The target is a ribosomal protein S18 acetylase RimI-like enzyme from Streptosporangiaceae.

Target sequence: MGCVEDTVNGGASVKVRAATVDDIPELVRLREILDRRMRADEGGYPVYDGWQEAYARSLRERMGAPDVAVFVIDRPDGDGLAACGMGFIYERFPGPVLPDGRFGYVLGMTTDPAYRRRGYGRAILEALLDWYRANGVRRVDLHATSDGEPLYRAFGFDAHYPALTWVDPAP

Starting minibinder sequence: MEELLDELFNALEHPQNPKKKAKEARKIVKELKKKGEFTERARKKAKRVLYLITYYLFEDGQEEEAKKLYKEVQENL

Predicted structure:
């Protein structure tokens, strides 16, 4: 019961676990699903060749680091992953809001379309927030897809100021 | 009465009919307003229930219904 504790749901627990390197091929597949959805949703950014291999390499190098969480849910009826989500802890200069300068960032939240309607996105988000609390991280940011934003708002995420992105226009 | 919103949120698994669950939440809000008990705390509890239901509508593929509910929560609660 250790990695999924969802007393807020009041029902059967979903088994969220930490990813291992054996999960990397499925994590790449889920990232492709997320990227397609994000581009369809907001007219996304250009995609570079070789990103899948770069992503897999970075996961292998960083998975297990104390400042990275990768949570997954196994498919209940076969091999592979049904869902995943990731969290980073990073540091900025200390300030009056966060004296230790530590911030969280959530990304990679994806549920395989075939396994929707099972509470997996909620379960992974709760595991990530528990992980942040256990690490003393009190401020967590993310960028949300339009269909994911209500989940985050249900758990207290809010938008105070617009997020702005600069893309270098250089050829 | 406010506790019913907490109970609804805590027990809310992906329902067969998310729109019906939204009606349950709205009914609780209406009763709280009639009793003069729709505080800022109750408003926040209602918002999180309805946001979670909006998420379930998106997961069901009911995009138009989800967008309508989302906008309602943002603008009217």
């Amino acid at each position: 019961m250790g990695c999924v504790e969802d007393t807020v749901n009041g029902g059967a627990s979903v088994k969220v676990r930490a990813a291992t390197v054996d999960d990397i091929p499925e994590l790449v597949r889920l990232r492709e699903i997320l990227d397609r959805r994000m581009r369809a949703d907001e007219g996304g950014y250009p995609v570079y060749d070789g990103w899948q291999e770069a992503y897999a390499r970075s996961l292998r190098e960083r998975m297990g680091a104390p400042d990275v969480a990768v949570f997954v849910i196994d498919r209940p009826d076969g091999d592979g992953l049904a869902a995943c989500g990731m969290g980073f802890i990073y540091e900025r200069f200390p300030g009056p809001v966060l004296p230790d300068g530590r911030f969280g960032y959530v990304l990679g939240m994806t549920t395989d379309p075939a396994y929707r309607r099972r509470g997996y996105g909620r379960a992974i988000l709760e595991a990530l927030l528990d992980w942040y609390r256990a690490n003393g991280v009190r401020r967590v940011d993310l960028h949300a897809t339009s269909d994911g934003e209500p989940l985050y708002r249900a758990f207290g995420f809010d938008a105070h100021y617009p997020a702005l992105t600069w893309v270098d226009p250089a050829p | 009465m406010e506790e019913l919103l907490d109970e609804l949120f805590n027990a809310l698994e992906h329902p067969q009919n998310p729109k019906k669950k939204a009606k349950e939440a709205r009914k609780i809000v209406k009763e709280l307003k009639k009793k003069g008990e729709f505080t800022e705390r109750a408003r926040k509890k209602a918002k999180r229930v309805l946001y979670l239901i909006t998420y379930y509508l998106f997961e069901d593929g009911q995009e138009e219904e989800a967008k309508k509910l989302y906008k309602e929560v943002q603008e009217n609660l």

Every structure and binding outcome here comes from computation, and nothing has been measured.

The first candidate makes R48Y/L52Y in the binder's third helix, where Arg48 rests against target Ala154 and Leu52 grazes target Arg122, Pro150, Leu151 and Ala154. The result is a large predicted loss. Tyr48 reaches Ala154 and Gly156, while Tyr52 hydrogen-bonds to Arg122 and packs against Leu151 and Ala154. Despite the added contacts, two rings may be too bulky here.

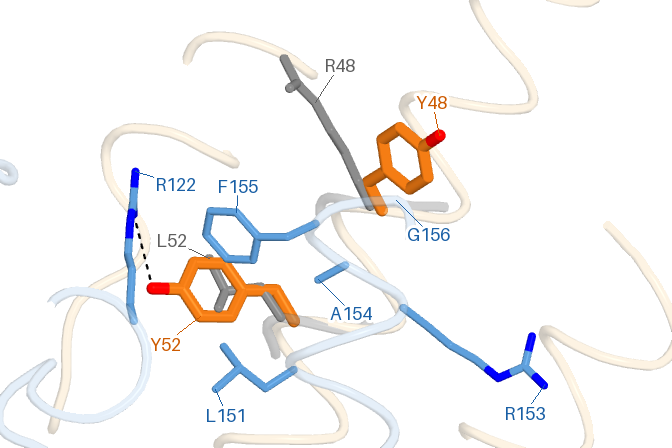
R48Y/L52Y near target Arg122, Leu151 and Ala154, with old side chains gray, new ones orange and target residues blue. In every panel, a dashed line is a polar contact in that particular model; the text goes by what most predictions agree on, which may be fewer bonds.

E13D/Y51R changes binder Glu13, a loop residue with no stable target contact, and Tyr51, which lies across target Pro150, Arg153 and Ala154. This candidate ranks far worse. Asp13 only skims the target, and Arg51 gives up Pro150 while bringing a positive charge close to Arg153. Repulsion and lost packing are plausible causes, though the pairing leaves that unproven.

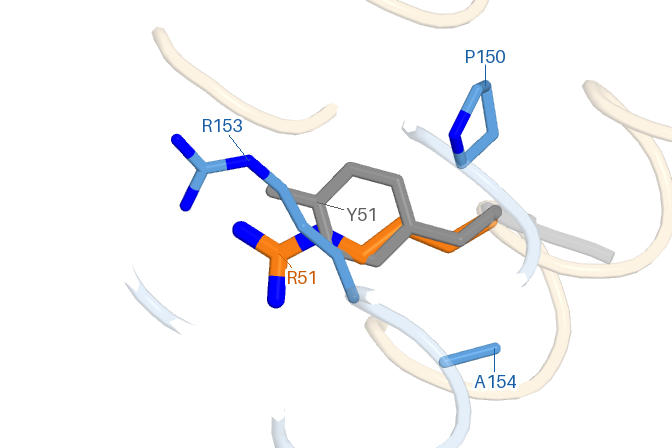
Y51R beside target Pro150, Arg153 and Ala154.

L52Y alone replaces the lightly touching leucine and leaves Arg48 in place. It is predicted to weaken binding, though less than R48Y/L52Y. Tyr52 packs on target Arg122, Leu151 and Ala154, and binder Tyr56 gains a hydrogen bond to the backbone of target Gly119. The contacts do not explain the loss; perhaps the ring disturbs how the helix sits.

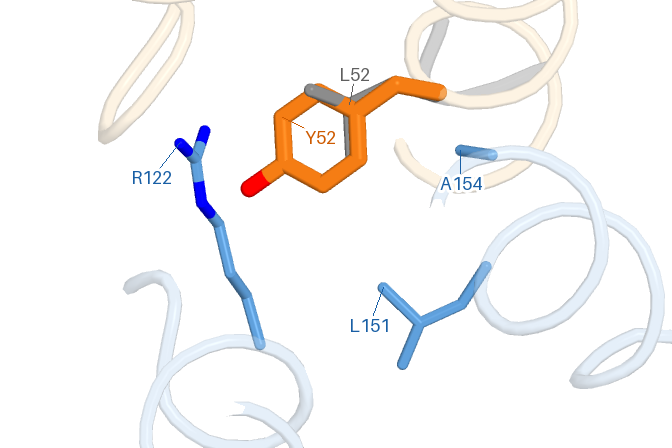
L52Y with target Arg122, Leu151 and Ala154.

In E59H/Y70H, the first substitution removes a glutamate that packs on target Arg116 and hydrogen-bonds to the Arg117 backbone. The second removes a fourth-helix tyrosine that hydrogen-bonds to target Glu149 and Arg153 and packs on Pro150 and Arg153. Together they are expected to hurt badly. His59 keeps only Arg116, and His70 only Glu149. Losing an acid beside the arginines, losing ring coverage, or both could be responsible.

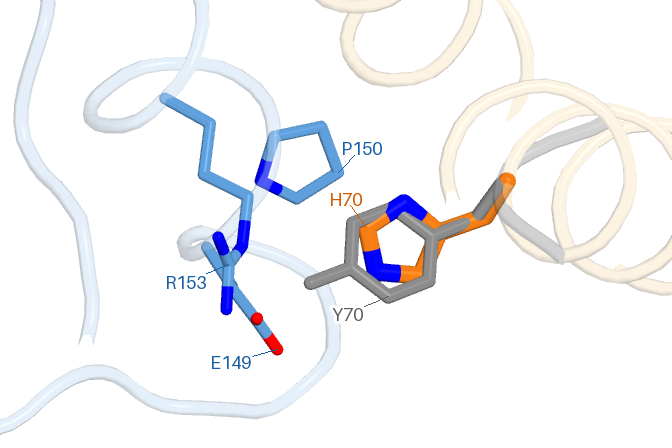
Y70H near target Glu149, Pro150 and Arg153.

Q16K/L52Y pairs the tyrosine at 52 with a change to binder Gln16, a loop residue that just brushes target Arg117. It ranks worse than the starting sequence, which is still the working design. Lys16 is as peripheral as the glutamine, and Tyr52 packs on Arg122 and Leu151. The outcome resembles L52Y alone, so the lysine appears to matter little.

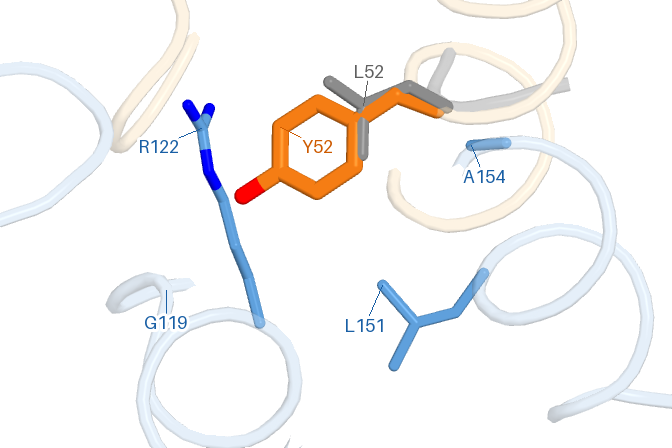
L52Y among target Gly119, Arg122, Leu151 and Ala154.

F58Y/Y70F adds a hydroxyl to binder Phe58, which covers target Asp147 and Pro150, and removes the one with which Tyr70 bonds to Glu149 and Arg153. The pair gives a predicted gain and enters the working design. Tyr58 keeps the same partners, and Phe70 packs on Glu149, Pro150 and Arg153. The hydrogen bonds at 70 seem dispensable, perhaps because exposed polar groups are served equally well by water. Neither substitution can be credited separately.

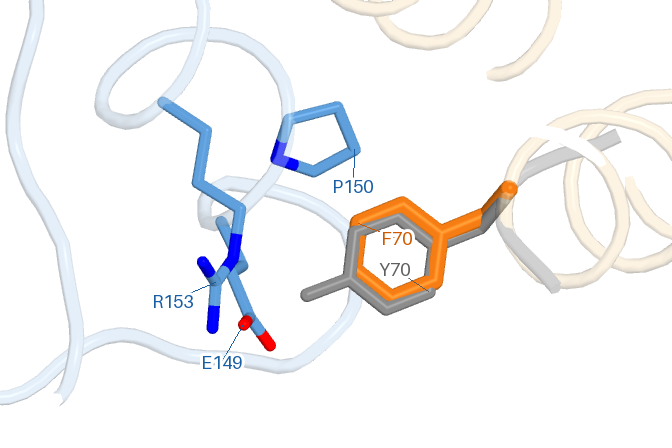
Y70F against target Glu149, Pro150 and Arg153.

Y55R/G61K puts positive charges in place of binder Tyr55, which sits on target Pro150 and Leu151, and Gly61, a loop residue with no lasting contact. The candidate ranks far worse, and no reliable bound arrangement emerges. With no contacts to inspect, one can only infer that arginine suits the nonpolar patch poorly, or that the extra charge is unwelcome near the target's arginines.

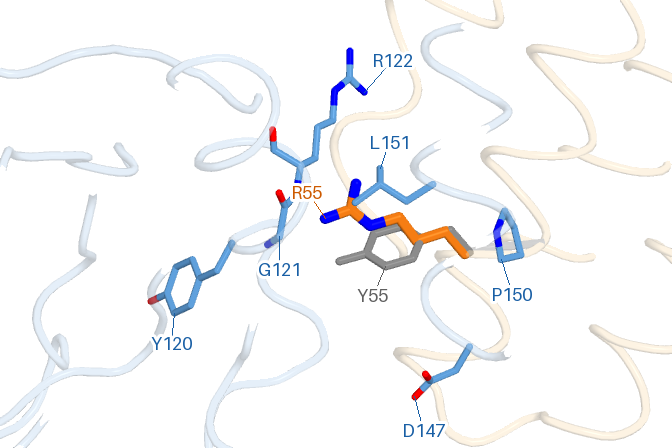
Y55R laid onto the earlier design's pose, near target Arg122, Pro150 and Leu151.

L52Y returns on the updated working design, where Leu52 packs on target Ala154. The substitution is again expected to hurt. Tyr52 contacts Arg122 and Leu151 instead, and binder Tyr56 gains packing on target Arg117 while Glu59 loses it. This rearrangement suggests that the larger side chain unsettles neighbors along the helix.

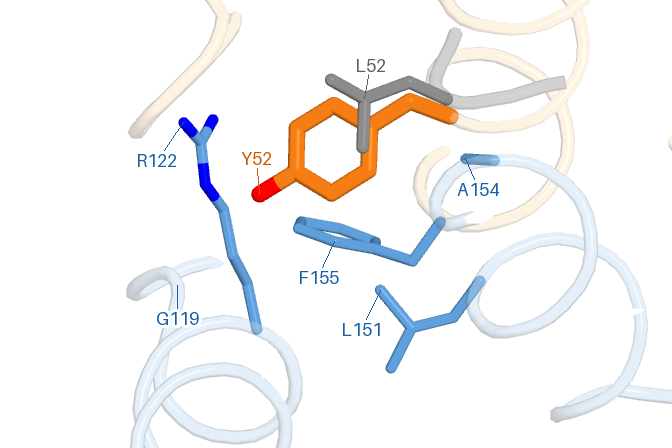
L52Y near target Arg122, Leu151, Ala154 and Phe155.

K27E reverses the charge of a residue in the binder's second helix that has no steady target contact. Predicted binding is essentially unchanged, and the substitution is not kept. Glu27 also stays clear of the target, probably too far away for its charge to count.

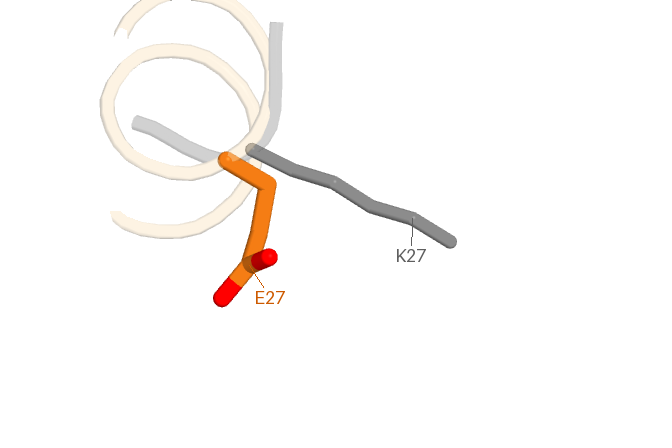
K27E, with no target residue close enough to draw.

E13K/E59D alters two binder glutamates. In the working design, Glu13 packs on target Asn9 and bonds to the Gly10 backbone, while Glu59 packs on Arg116 and Arg117 and bonds to the Arg117 backbone. The candidate ranks about level and is set aside. Lys13 merely grazes Thr7 and Asn9, but Asp59 retains the Arg116 packing and the hydrogen bond. A shorter acid appears able to do the job at 59.

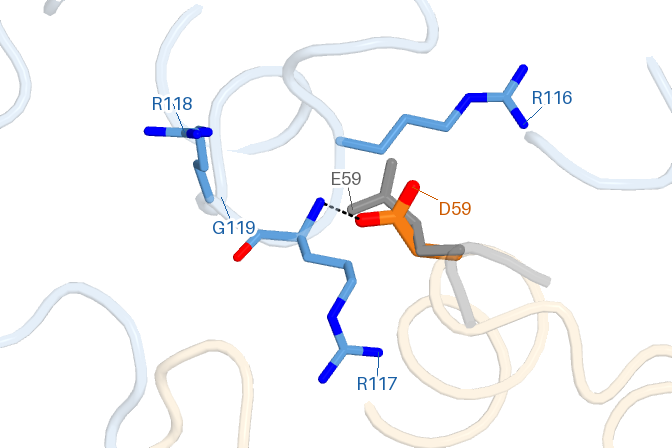
E59D beside target Arg116 and Arg117.

E13Y/F70H replaces the same Glu13, along with the phenylalanine covering target Glu149, Pro150 and Arg153. There is no clear predicted change, so the working design stands. Tyr13 packs on target Arg122 and hydrogen-bonds to Glu126, while His70 touches only Glu149. The effects may cancel, or histidine may be tolerable at 70, which would point to E59H in the earlier loss.

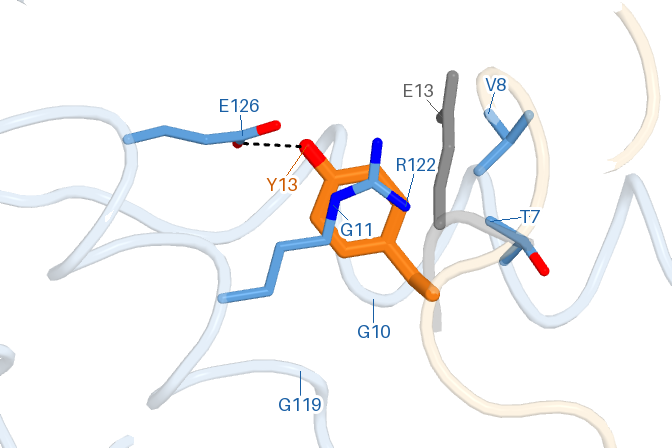
E13Y near target Thr7, Arg122 and Glu126.

Y55F removes the hydroxyl from the binder ring lying on target Pro150 and Leu151. It ranks about the same, and tyrosine stays. Phe55 keeps both partners, suggesting that the hydroxyl contributes little.

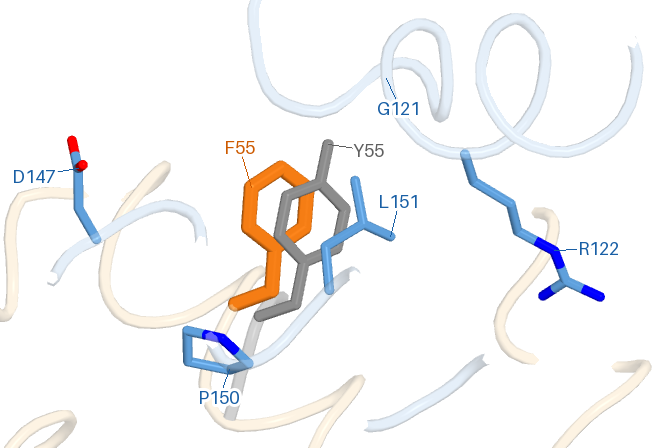
Y55F over target Pro150 and Leu151.

Y55A takes away that whole ring from above Pro150 and Leu151. A predicted loss follows. Ala55 still touches both residues, but a methyl group can bury much less of their nonpolar surface. Read alongside Y55F, this points to the ring as the useful part.

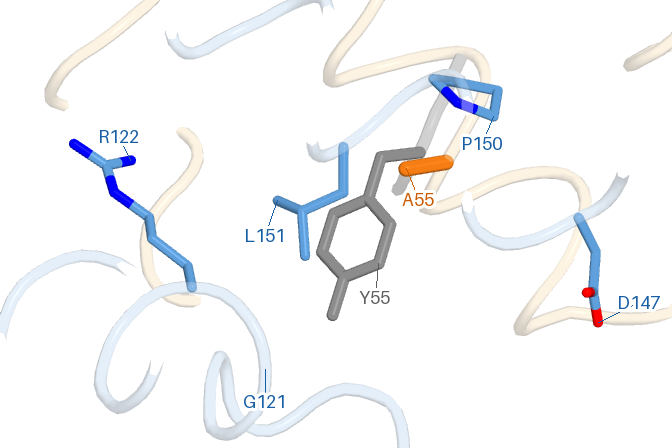
Y55A over target Pro150 and Leu151.

H14M changes a binder loop histidine that makes only glancing contact with target Gly10. It is predicted to strengthen binding and is carried forward. Met14 packs on target Val8 and Arg117 and forms a backbone-to-backbone hydrogen bond with Val8. Binder Phe9, Glu13 and Leu52 also gain packing on target Ala154, Thr7 and Arg122, respectively. The flexible, nonpolar methionine probably fits between the valine and the arginine's carbon chain, helping the loop settle.

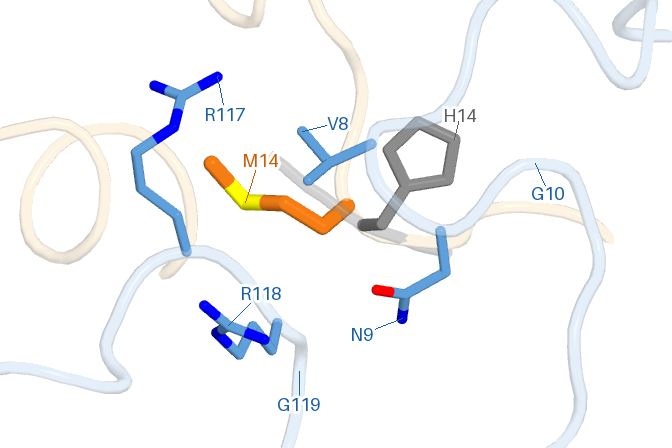
H14M near target Val8, Gly10 and Arg117.

V29I adds one carbon to a second-helix binder residue that has no stable contact with the target. The candidate ranks better and becomes the working design. Ile29 makes no steady contact either, but binder Leu8 now packs on target Met1, and the Gln16 backbone hydrogen-bonds to target Arg117. The effect is presumably indirect, perhaps through packing within the binder.

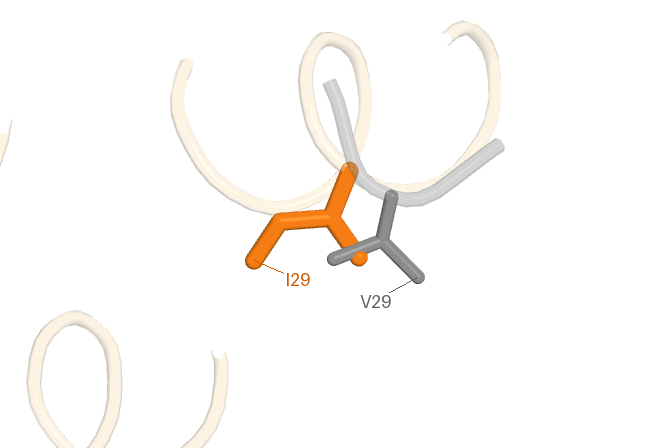
V29I, with no target residue near enough to show.

The best design overall carries H14M/V29I/F58Y/Y70F. It ranks far better than the start, and its interface is predicted with confidence.

Final sequence: MEELLDELFNALEMPQNPKKKAKEARKIIKELKKKGEFTERARKKAKRVLYLITYYLYEDGQEEEAKKLFKEVQENL

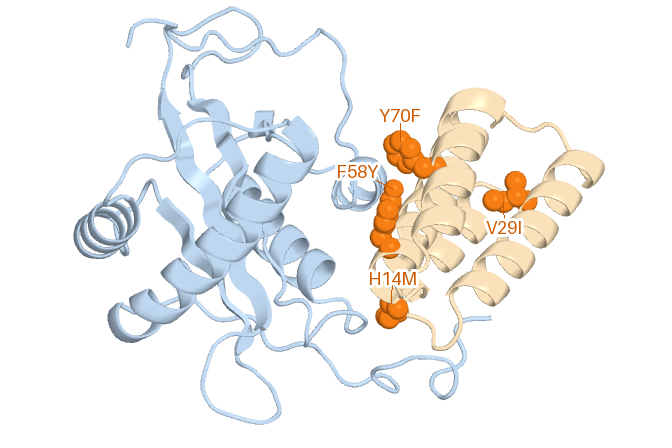
The final complex, with the target pale blue, the binder pale orange and the side chains that differ from the start as orange spheres.

The predictions favor a binder that covers the target surface around Pro150, Leu151, Arg153 and Ala154 with aromatic rings at positions 51, 55, 58 and 70. Tyrosine or phenylalanine serves at 55, and Tyr58 with Phe70 is the preferred pair. Position 52 does better as leucine than as tyrosine.

At the target's Arg116 and Arg117, the modelled interface favors acids: glutamate or aspartate at binder position 59, and Asp60, which forms a salt bridge with Arg117. The binder's first loop adds backbone hydrogen bonds from Leu12 to target Arg122, Met14 to Val8 and Gln16 to Asp6. Methionine is favored at 14 and isoleucine at 29, away from the interface, while position 13 appears more permissive.

The clearest substitutions to avoid are tyrosine at 52 and alanine at 55. Arginine at 51 or 55, histidine at 59, tyrosine at 48, aspartate at 13 and lysine at 61 also warrant caution, although each appears only as half of a pair with a large predicted loss.